Changing a nanobody against the toxin HigB-2

The site on the bacterial toxin HigB-2 posed a problem of mixed chemistry. Its helices and strands offered leucine, valine and isoleucine side chains, interspersed with glutamines and positively charged arginines and lysines. A binder had to cover oily surface without stranding the polar groups nearby. All the complexes described here were modeled, and every binding outcome is a prediction rather than a measurement.

Target sequence: MVIIETPVFTRLITELMSDDEYKDLQEALVNRPDMGALIRNSGGLRKIRWALEGRGKSGGVRIIYYWMTADDQLYMLLAYPKNEKENLTDAQTKVLRQIVQRWSK

Starting nanobody: EVQLVESGGGLVQAGGFLRLSCELRGSTFSGKVMAWFRQAPGKEREFVAGMDSFPVYNEFVKGRFTISRDNAKSTVYLQMSSLKPEDTAIYFCARLRYLEEVVLLELIAYWGRGTQVTVSS

Predicted structure:
Amino acid sequence: MVIIETPVFTRLITELMSDDEYKDLQEALVNRPDMGALIRNSGGLRKIRWALEGRGKSGGVRIIYYWMTADDQLYMLLAYPKNEKENLTDAQTKVLRQIVQRWSK
Amino acid sequence: EVQLVESGGGLVQAGGFLRLSCELRGSTFSGKVMAWFRQAPGKEREFVAGMDSFPVYNEFVKGRFTISRDNAKSTVYLQMSSLKPEDTAIYFCARLRYLEEVVLLELIAYWGRGTQVTVSS
């Protein structure tokens, strides 16, 4: 299993959690790459809510990722605190799909 | 200081066309990610089109708008055709670090002042 980060994701994740906290997230996803809920009409994007220990109810982080099952790769696209954005709109998910499709081909 | 200067807005009949321009000043342009957003009264700002080396469009565009760039002029364009009254909005140019930022507007630091597009029926 290979984890591939977008530059946006790399910046966002370093602002949201420690390297040790991020390692825990990576290990969870490697063990269960399908743990995130599929986002409707996204072409396979998944969303997971990740709780950070010791950070209370507002310390959760939302992760948008894509599992490319044929190549056993996880593409980490976005991370944000759950209090900033509830859900991507259909339009936003379709934009992300266009970006991901450039990688799968 | 980085500046984005939009032009080309105006009043147009439905079915008509406009070309918006946005010049990036105060920074190198080649290799930058450029995008167009729009905001109708009482609505949130929404993504229209963005471009690194390749274009990406919001679904509502459906081939009616084309984003392009001219690196020699430090300018990104939005060619709009088959305009509808629903396209009436202020159109904003933005400079992004990464194309994915179009879904997280809070990350975008560089916005133009906007140019008004009004499509009459």

Residues are numbered sequentially along each chain, without an antibody numbering scheme, and the CDRs are the nanobody's variable loops. Each change was made in the binder, and each mutant was built from and compared with the best design so far, initially the starting nanobody.

1. Y57A in CDR2 and L99N in CDR3 together likely made the binder far looser. Y57 had formed a backbone hydrogen bond with target Q98, and L99 had rested against target I99. The mutant could not be placed reliably on the target. Losing an aromatic ring or putting a polar amide beside an isoleucine could each be costly, but their effects were not separated.

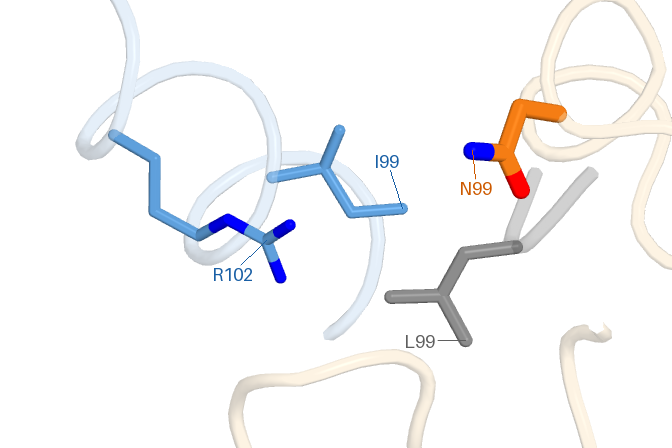
L99N near target I99 and R102, laid onto the earlier design's pose, with the old side chain gray, the new one orange and target residues blue. Each close-up shows one of several predicted models, with close polar atoms joined by dashes; the text follows the consensus of the predictions, so the two can differ.

2. Following L99W and E100V, both in CDR3, the binder was predicted to bind about as tightly as before. The tryptophan kept target I99 and reached V95. At position 100, glutamate had touched target T6, V8 and I99, whereas valine met V8, L78 and L96. Meanwhile, binder Y57 moved its backbone hydrogen bond from target Q98 to K94. Contacts were redistributed without a net gain, and neither change was kept.

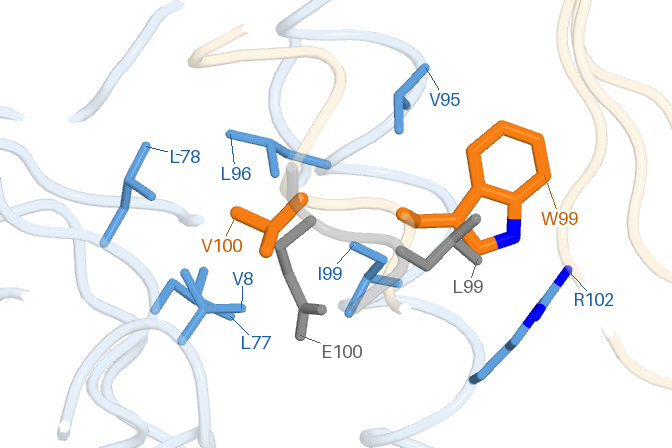
E100V and L99W among target V8, L77, L78, V95, L96, I99 and R102.

3. In the mutant with F54W in CDR2 and R97S in CDR3, the computed hold on the target was essentially unchanged. Either aromatic ring at position 54 only grazed target R102. R97 had lain against target R11, positive beside positive, while serine made no lasting contact. Relief of repulsion may have offset the lost packing. The pair was set aside.

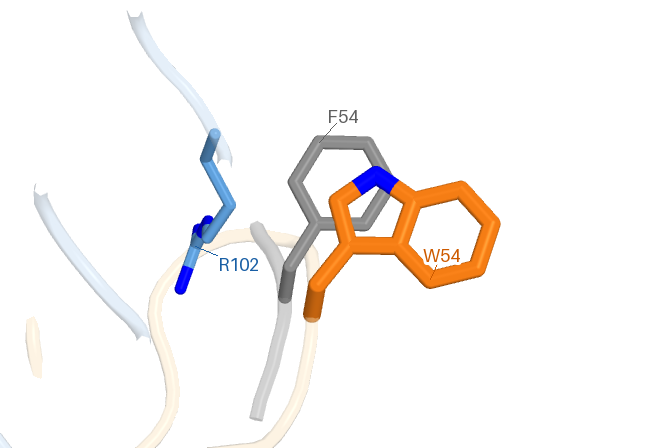
F54W beside target R102.

4. Once L104A was made in CDR3, the binder was expected to grip about as tightly as the best design so far. Leucine had contacted target L78 and K85, while alanine merely brushed K85. That packing apparently contributed little, but removing it brought no advantage, so leucine stayed.

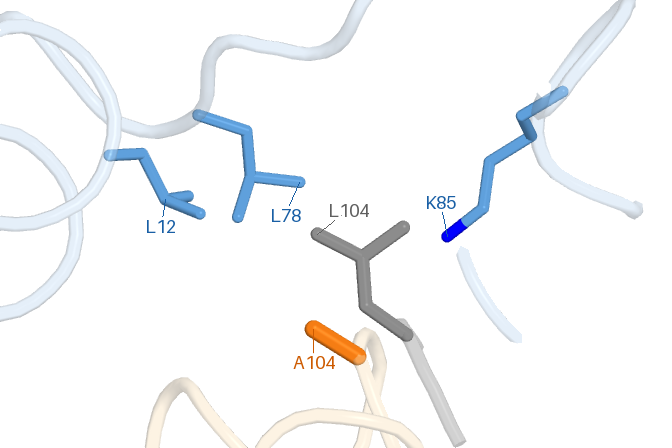
L104A with target L12, L78 and K85.

5. In the modeled complex, the R97I mutant bound far less favorably. It removed the like-charge pairing with target R11, yet no dependable binding position emerged. Serine had been tolerated here alongside F54W, so the loss of arginine seemed an insufficient explanation. A branched, oily side chain may have suited neither the loop nor the neighboring charge.

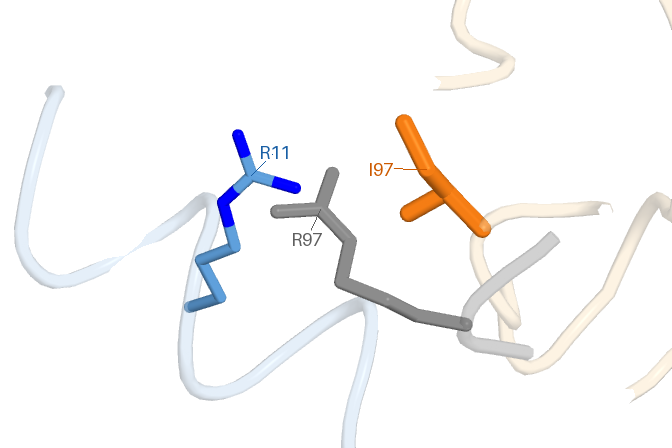
R97I near target R11, laid onto the earlier design's pose.

6. Introducing V56I and Y57Q into CDR2 left the predicted affinity about the same. Valine had touched target V95 and Q98, and the longer isoleucine touched Q98 and I99. Glutamine preserved the backbone hydrogen bond to target Q98, which suggested that this bond did not require an aromatic ring. Neither change was carried forward.

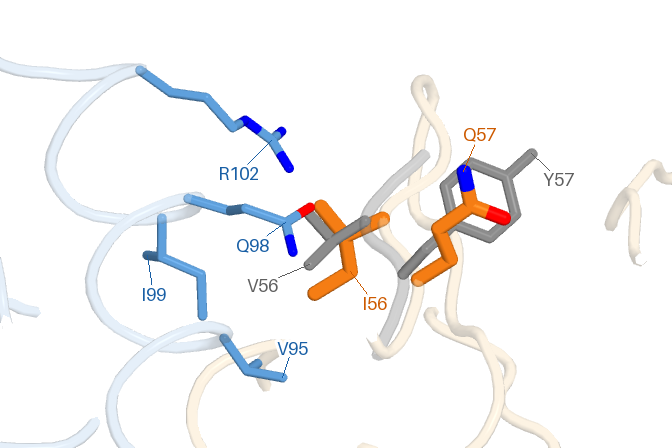
V56I and Y57Q facing target V95, Q98, I99 and R102.

7. L99I likely made the binder looser than the best design so far. Leucine had nestled against target I99, but the mutant's placement was too uncertain to assign contacts. The two side chains are equally large and similarly oily, although isoleucine branches closer to the backbone. Since tryptophan had been accommodated alongside E100V, shape seemed a likelier problem than bulk.

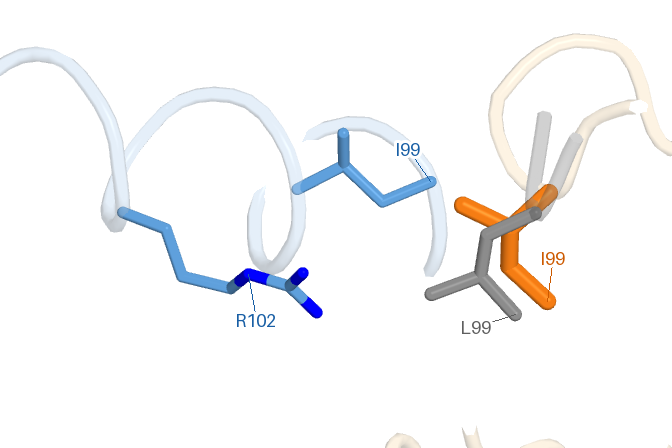
L99I near target I99 and R102, laid onto the earlier design's pose.

8. Following E100L, the binder was predicted to bind more tightly. Leucine retained the glutamate's contacts with target T6, V8 and I99 and added L78 and L96. Burying a carboxylate among hydrocarbons strips away its water without supplying a partner, so leucine probably relieved that cost while filling the patch better. The shorter valine, tried with L99W, had missed target T6 and I99. E100L became the best design so far.

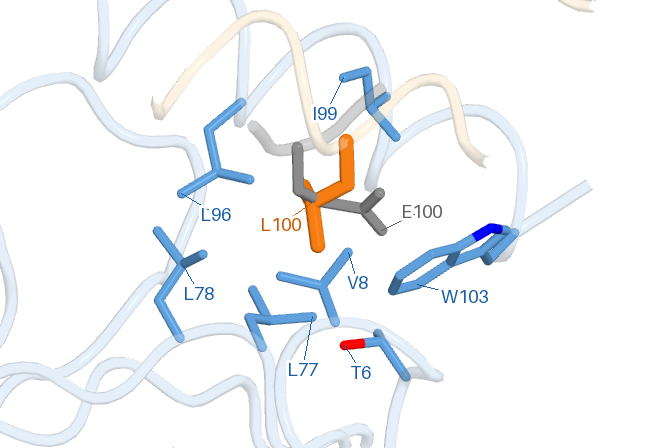
E100L among target T6, V8, L77, L78, L96, I99 and W103.

9. With D52F and F54E in CDR2, the modeled hold on the target was far weaker. D52 had formed a salt bridge with target R102, whereas phenylalanine lay against V95. Position 54 went from skimming target R102 to skimming Q98. Binder Y57 also lost its hydrogen bond to target Q98, and binder E59 its packing against K94. The broken salt bridge was a plausible cause, although D52F was never tested alone.

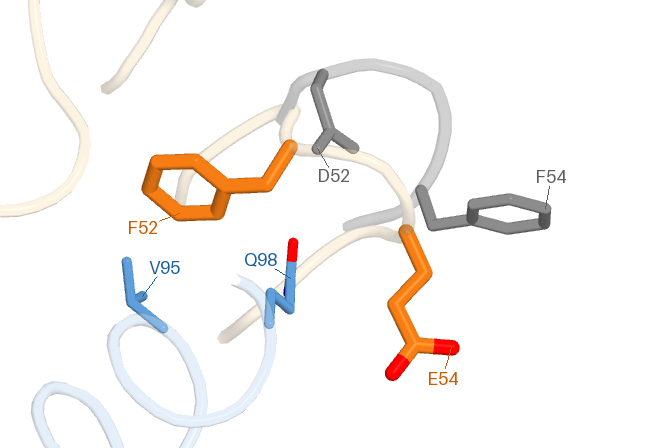
D52F and F54E near target V95 and Q98, with the old binder laid onto the new pose.

10. Once P55A was made in CDR2, the computed grip stayed about the same. Neither proline nor alanine made sustained contact with the target. Neighboring F54 settled more closely against target R102, but without evident benefit, and proline was retained.

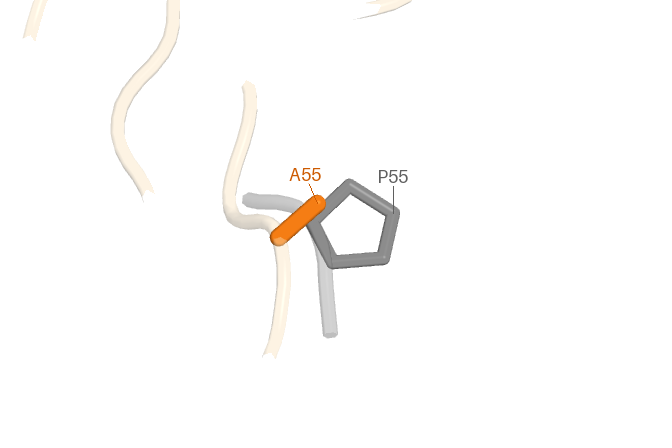
P55A, with no target residue close enough to be drawn.

11. In the modeled complex, the mutant with F54D in CDR2 and V103F in CDR3 bound about as favorably as the best design so far. Aspartate, like the ring it replaced, only grazed target R102. V103 had made a backbone hydrogen bond to target Q92, while phenylalanine spread across target L78, Q92, V95 and L96. However, binder L100 lost target L78 and L96, and binder L104 lost L78. The ring seemed to take over surface its neighbors already covered, and the pair was dropped.

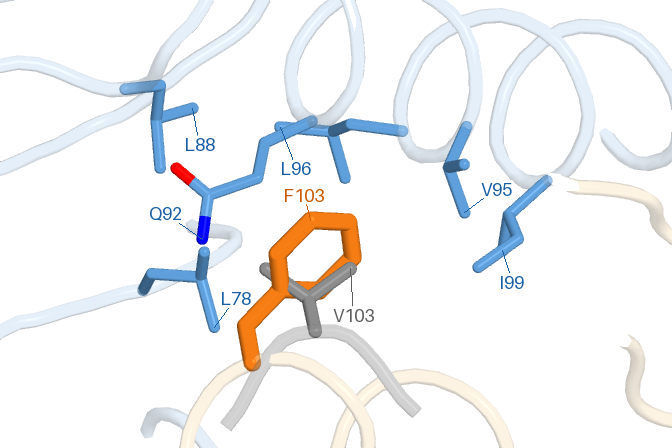
V103F among target L78, L88, Q92, V95, L96 and I99.

12. Introducing K32A into CDR1 left the predicted affinity essentially unchanged. Removing a lysine can help against a positively charged site, but neither lysine nor alanine engaged the target here. The change was not adopted.

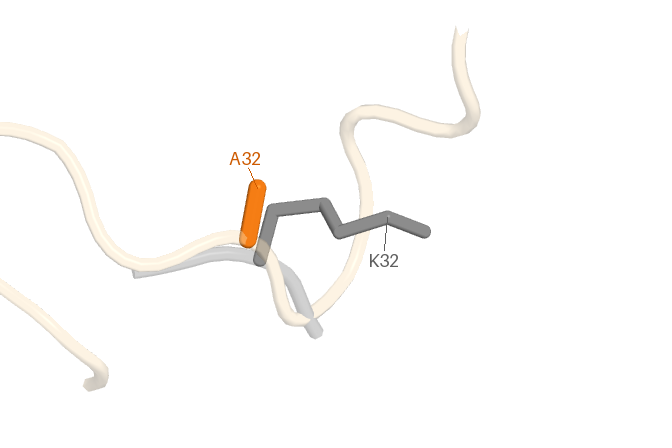
K32A, with no target residue near enough to be shown.

13. K32A combined with L100E likely made the binder looser. Position 32 remained out of contact. The restored glutamate kept target V8 and I99 but gave up T6, L78 and L96. Elsewhere, binder E101 gained a salt bridge with target R11, while binder E106 approached the like-charged target E84. Because K32A alone had been neutral, the loss pointed to L100E, and leucine stayed.

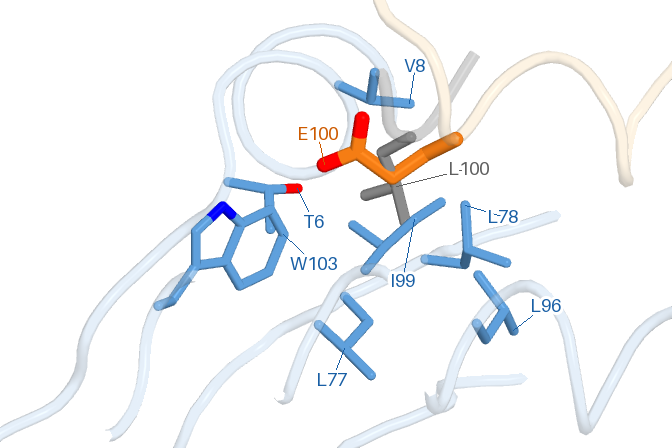
L100E among target T6, V8, L77, L78, L96, I99 and W103.

14. Following E101L in CDR3, the binder was expected to bind about as tightly as before. Leucine sat against target V8, which glutamate had only brushed. Binder L104 gained target Y80 and binder E106 formed a salt bridge with target K85, but binder L100 lost target L96. These shifts may have canceled out, and the change was not kept.

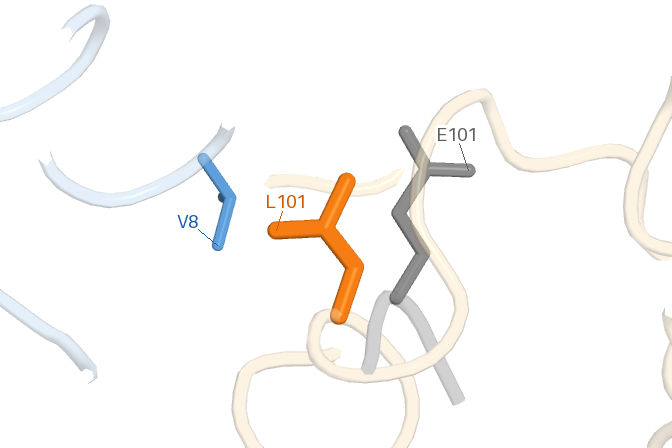
E101L beside target V8.

15. In the mutant with F54D alone, the computed hold was about unchanged. Aspartate made a backbone hydrogen bond to target R102, in place of the ring's glancing contact. A hydrogen bond at an exposed edge competes with water, which may explain the lack of gain. Phenylalanine remained.

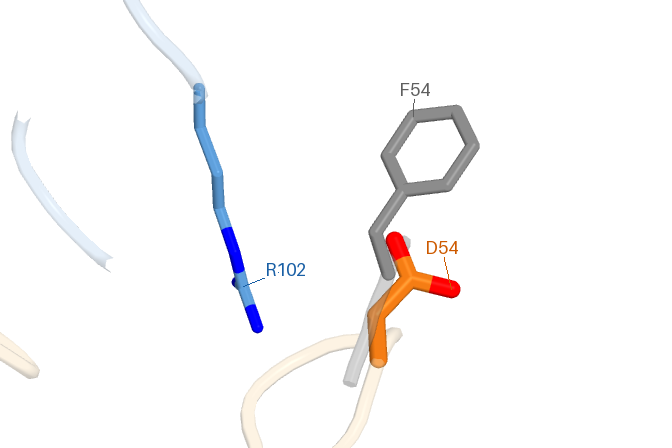
F54D beside target R102.

16. Once L99W was made on its own, the binder was predicted to grip about as tightly as the best design so far. Tryptophan preserved the contact with target I99, and binder V103 gained a backbone hydrogen bond to target K85, but binder L100 lost target I99. The position evidently had room for a large ring without rewarding it, so leucine was retained.

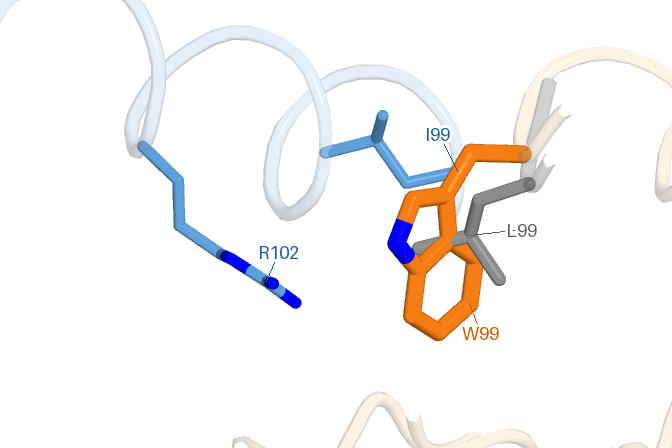
L99W with target I99 and R102.

17. In the modeled complex, the E101Y mutant bound less favorably. Tyrosine pressed against target V8 more fully than glutamate had, while binder L100 lost target L96. The neutral E101L mutant had shown both effects too, so they did not explain the decline. Tyrosine lacked that mutant's gains elsewhere, and its ring may have fitted less easily.

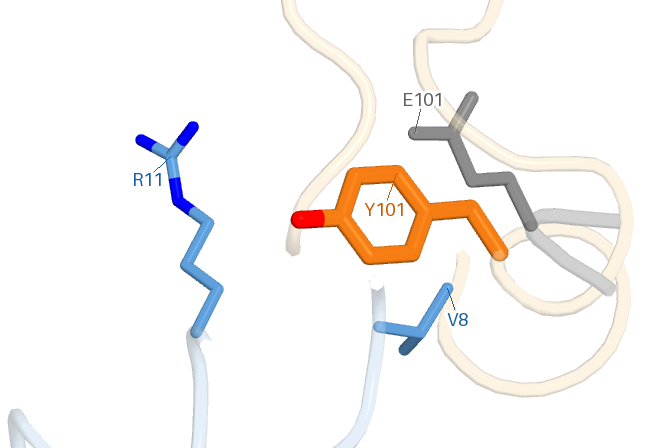
E101Y near target V8 and R11.

18. Introducing L96P and L105P into CDR3 increased the predicted affinity. Neither leucine had steadily contacted the target. Binder P96 also stayed clear, and P105 only skimmed target Q92. Elsewhere, binder E101 formed a salt bridge with target R11, and binder V103 came against target L96. Proline restricts the backbone, so the pair may have held the loop in a better shape, though neither could be credited alone. Both changes were kept.

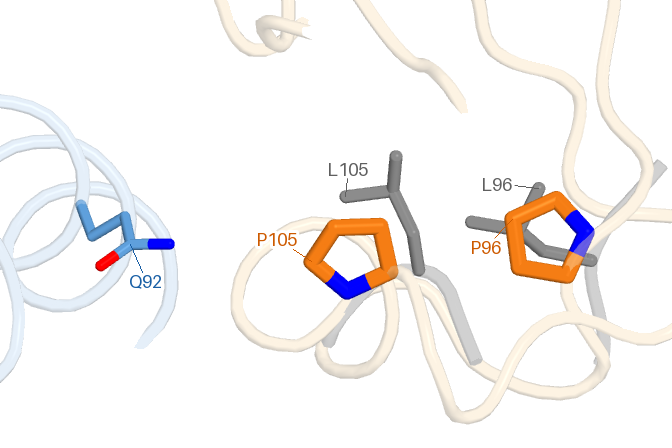
L105P and L96P, with target Q92.

The overall best design carried L96P, E100L and L105P. It was predicted to bind far better than the starting nanobody, with moderate confidence in its modeled interface.

Final nanobody: EVQLVESGGGLVQAGGFLRLSCELRGSTFSGKVMAWFRQAPGKEREFVAGMDSFPVYNEFVKGRFTISRDNAKSTVYLQMSSLKPEDTAIYFCARPRYLLEVVLPELIAYWGRGTQVTVSS

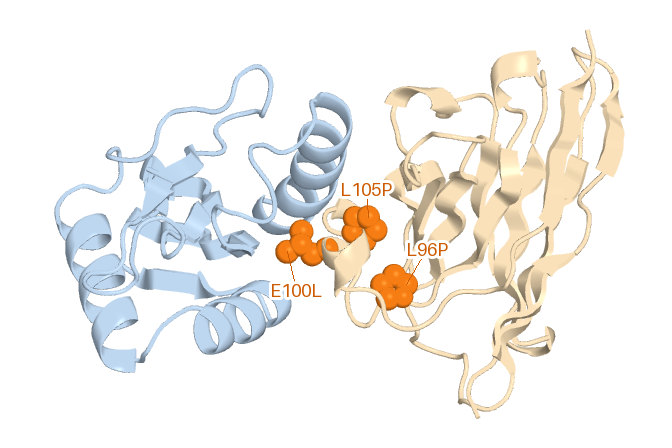
The whole final complex, with the target pale blue, the binder pale orange and side chains that differ from the start as orange spheres.

The predictions favored a hydrophobic CDR3 with charged partners around it. The clearest preference was for leucine at binder position 100, against target T6, V8, L78, L96 and I99. Binder position 99 suited leucine or tryptophan against target I99. Binder Y98, V103, L104 and L107 extended the oily cover, though L104 could be trimmed, and prolines at 96 and 105 were favored as a pair. Along the target helix spanning K94 to R102, binder F47 and V56 supplied packing, and Y57 a backbone hydrogen bond. The final model paired binder acids with target bases: D52 with R102, E59 with K94 and E101 with R11. Binder positions 32, 54 and 55 tolerated change without benefit.

The predictions argued against glutamate at binder position 100, isoleucine at 97 or 99, tyrosine at 101, and the pairs Y57A with L99N and D52F with F54E. Larger side chains offered no predicted gain where they only took over a neighbor's contacts.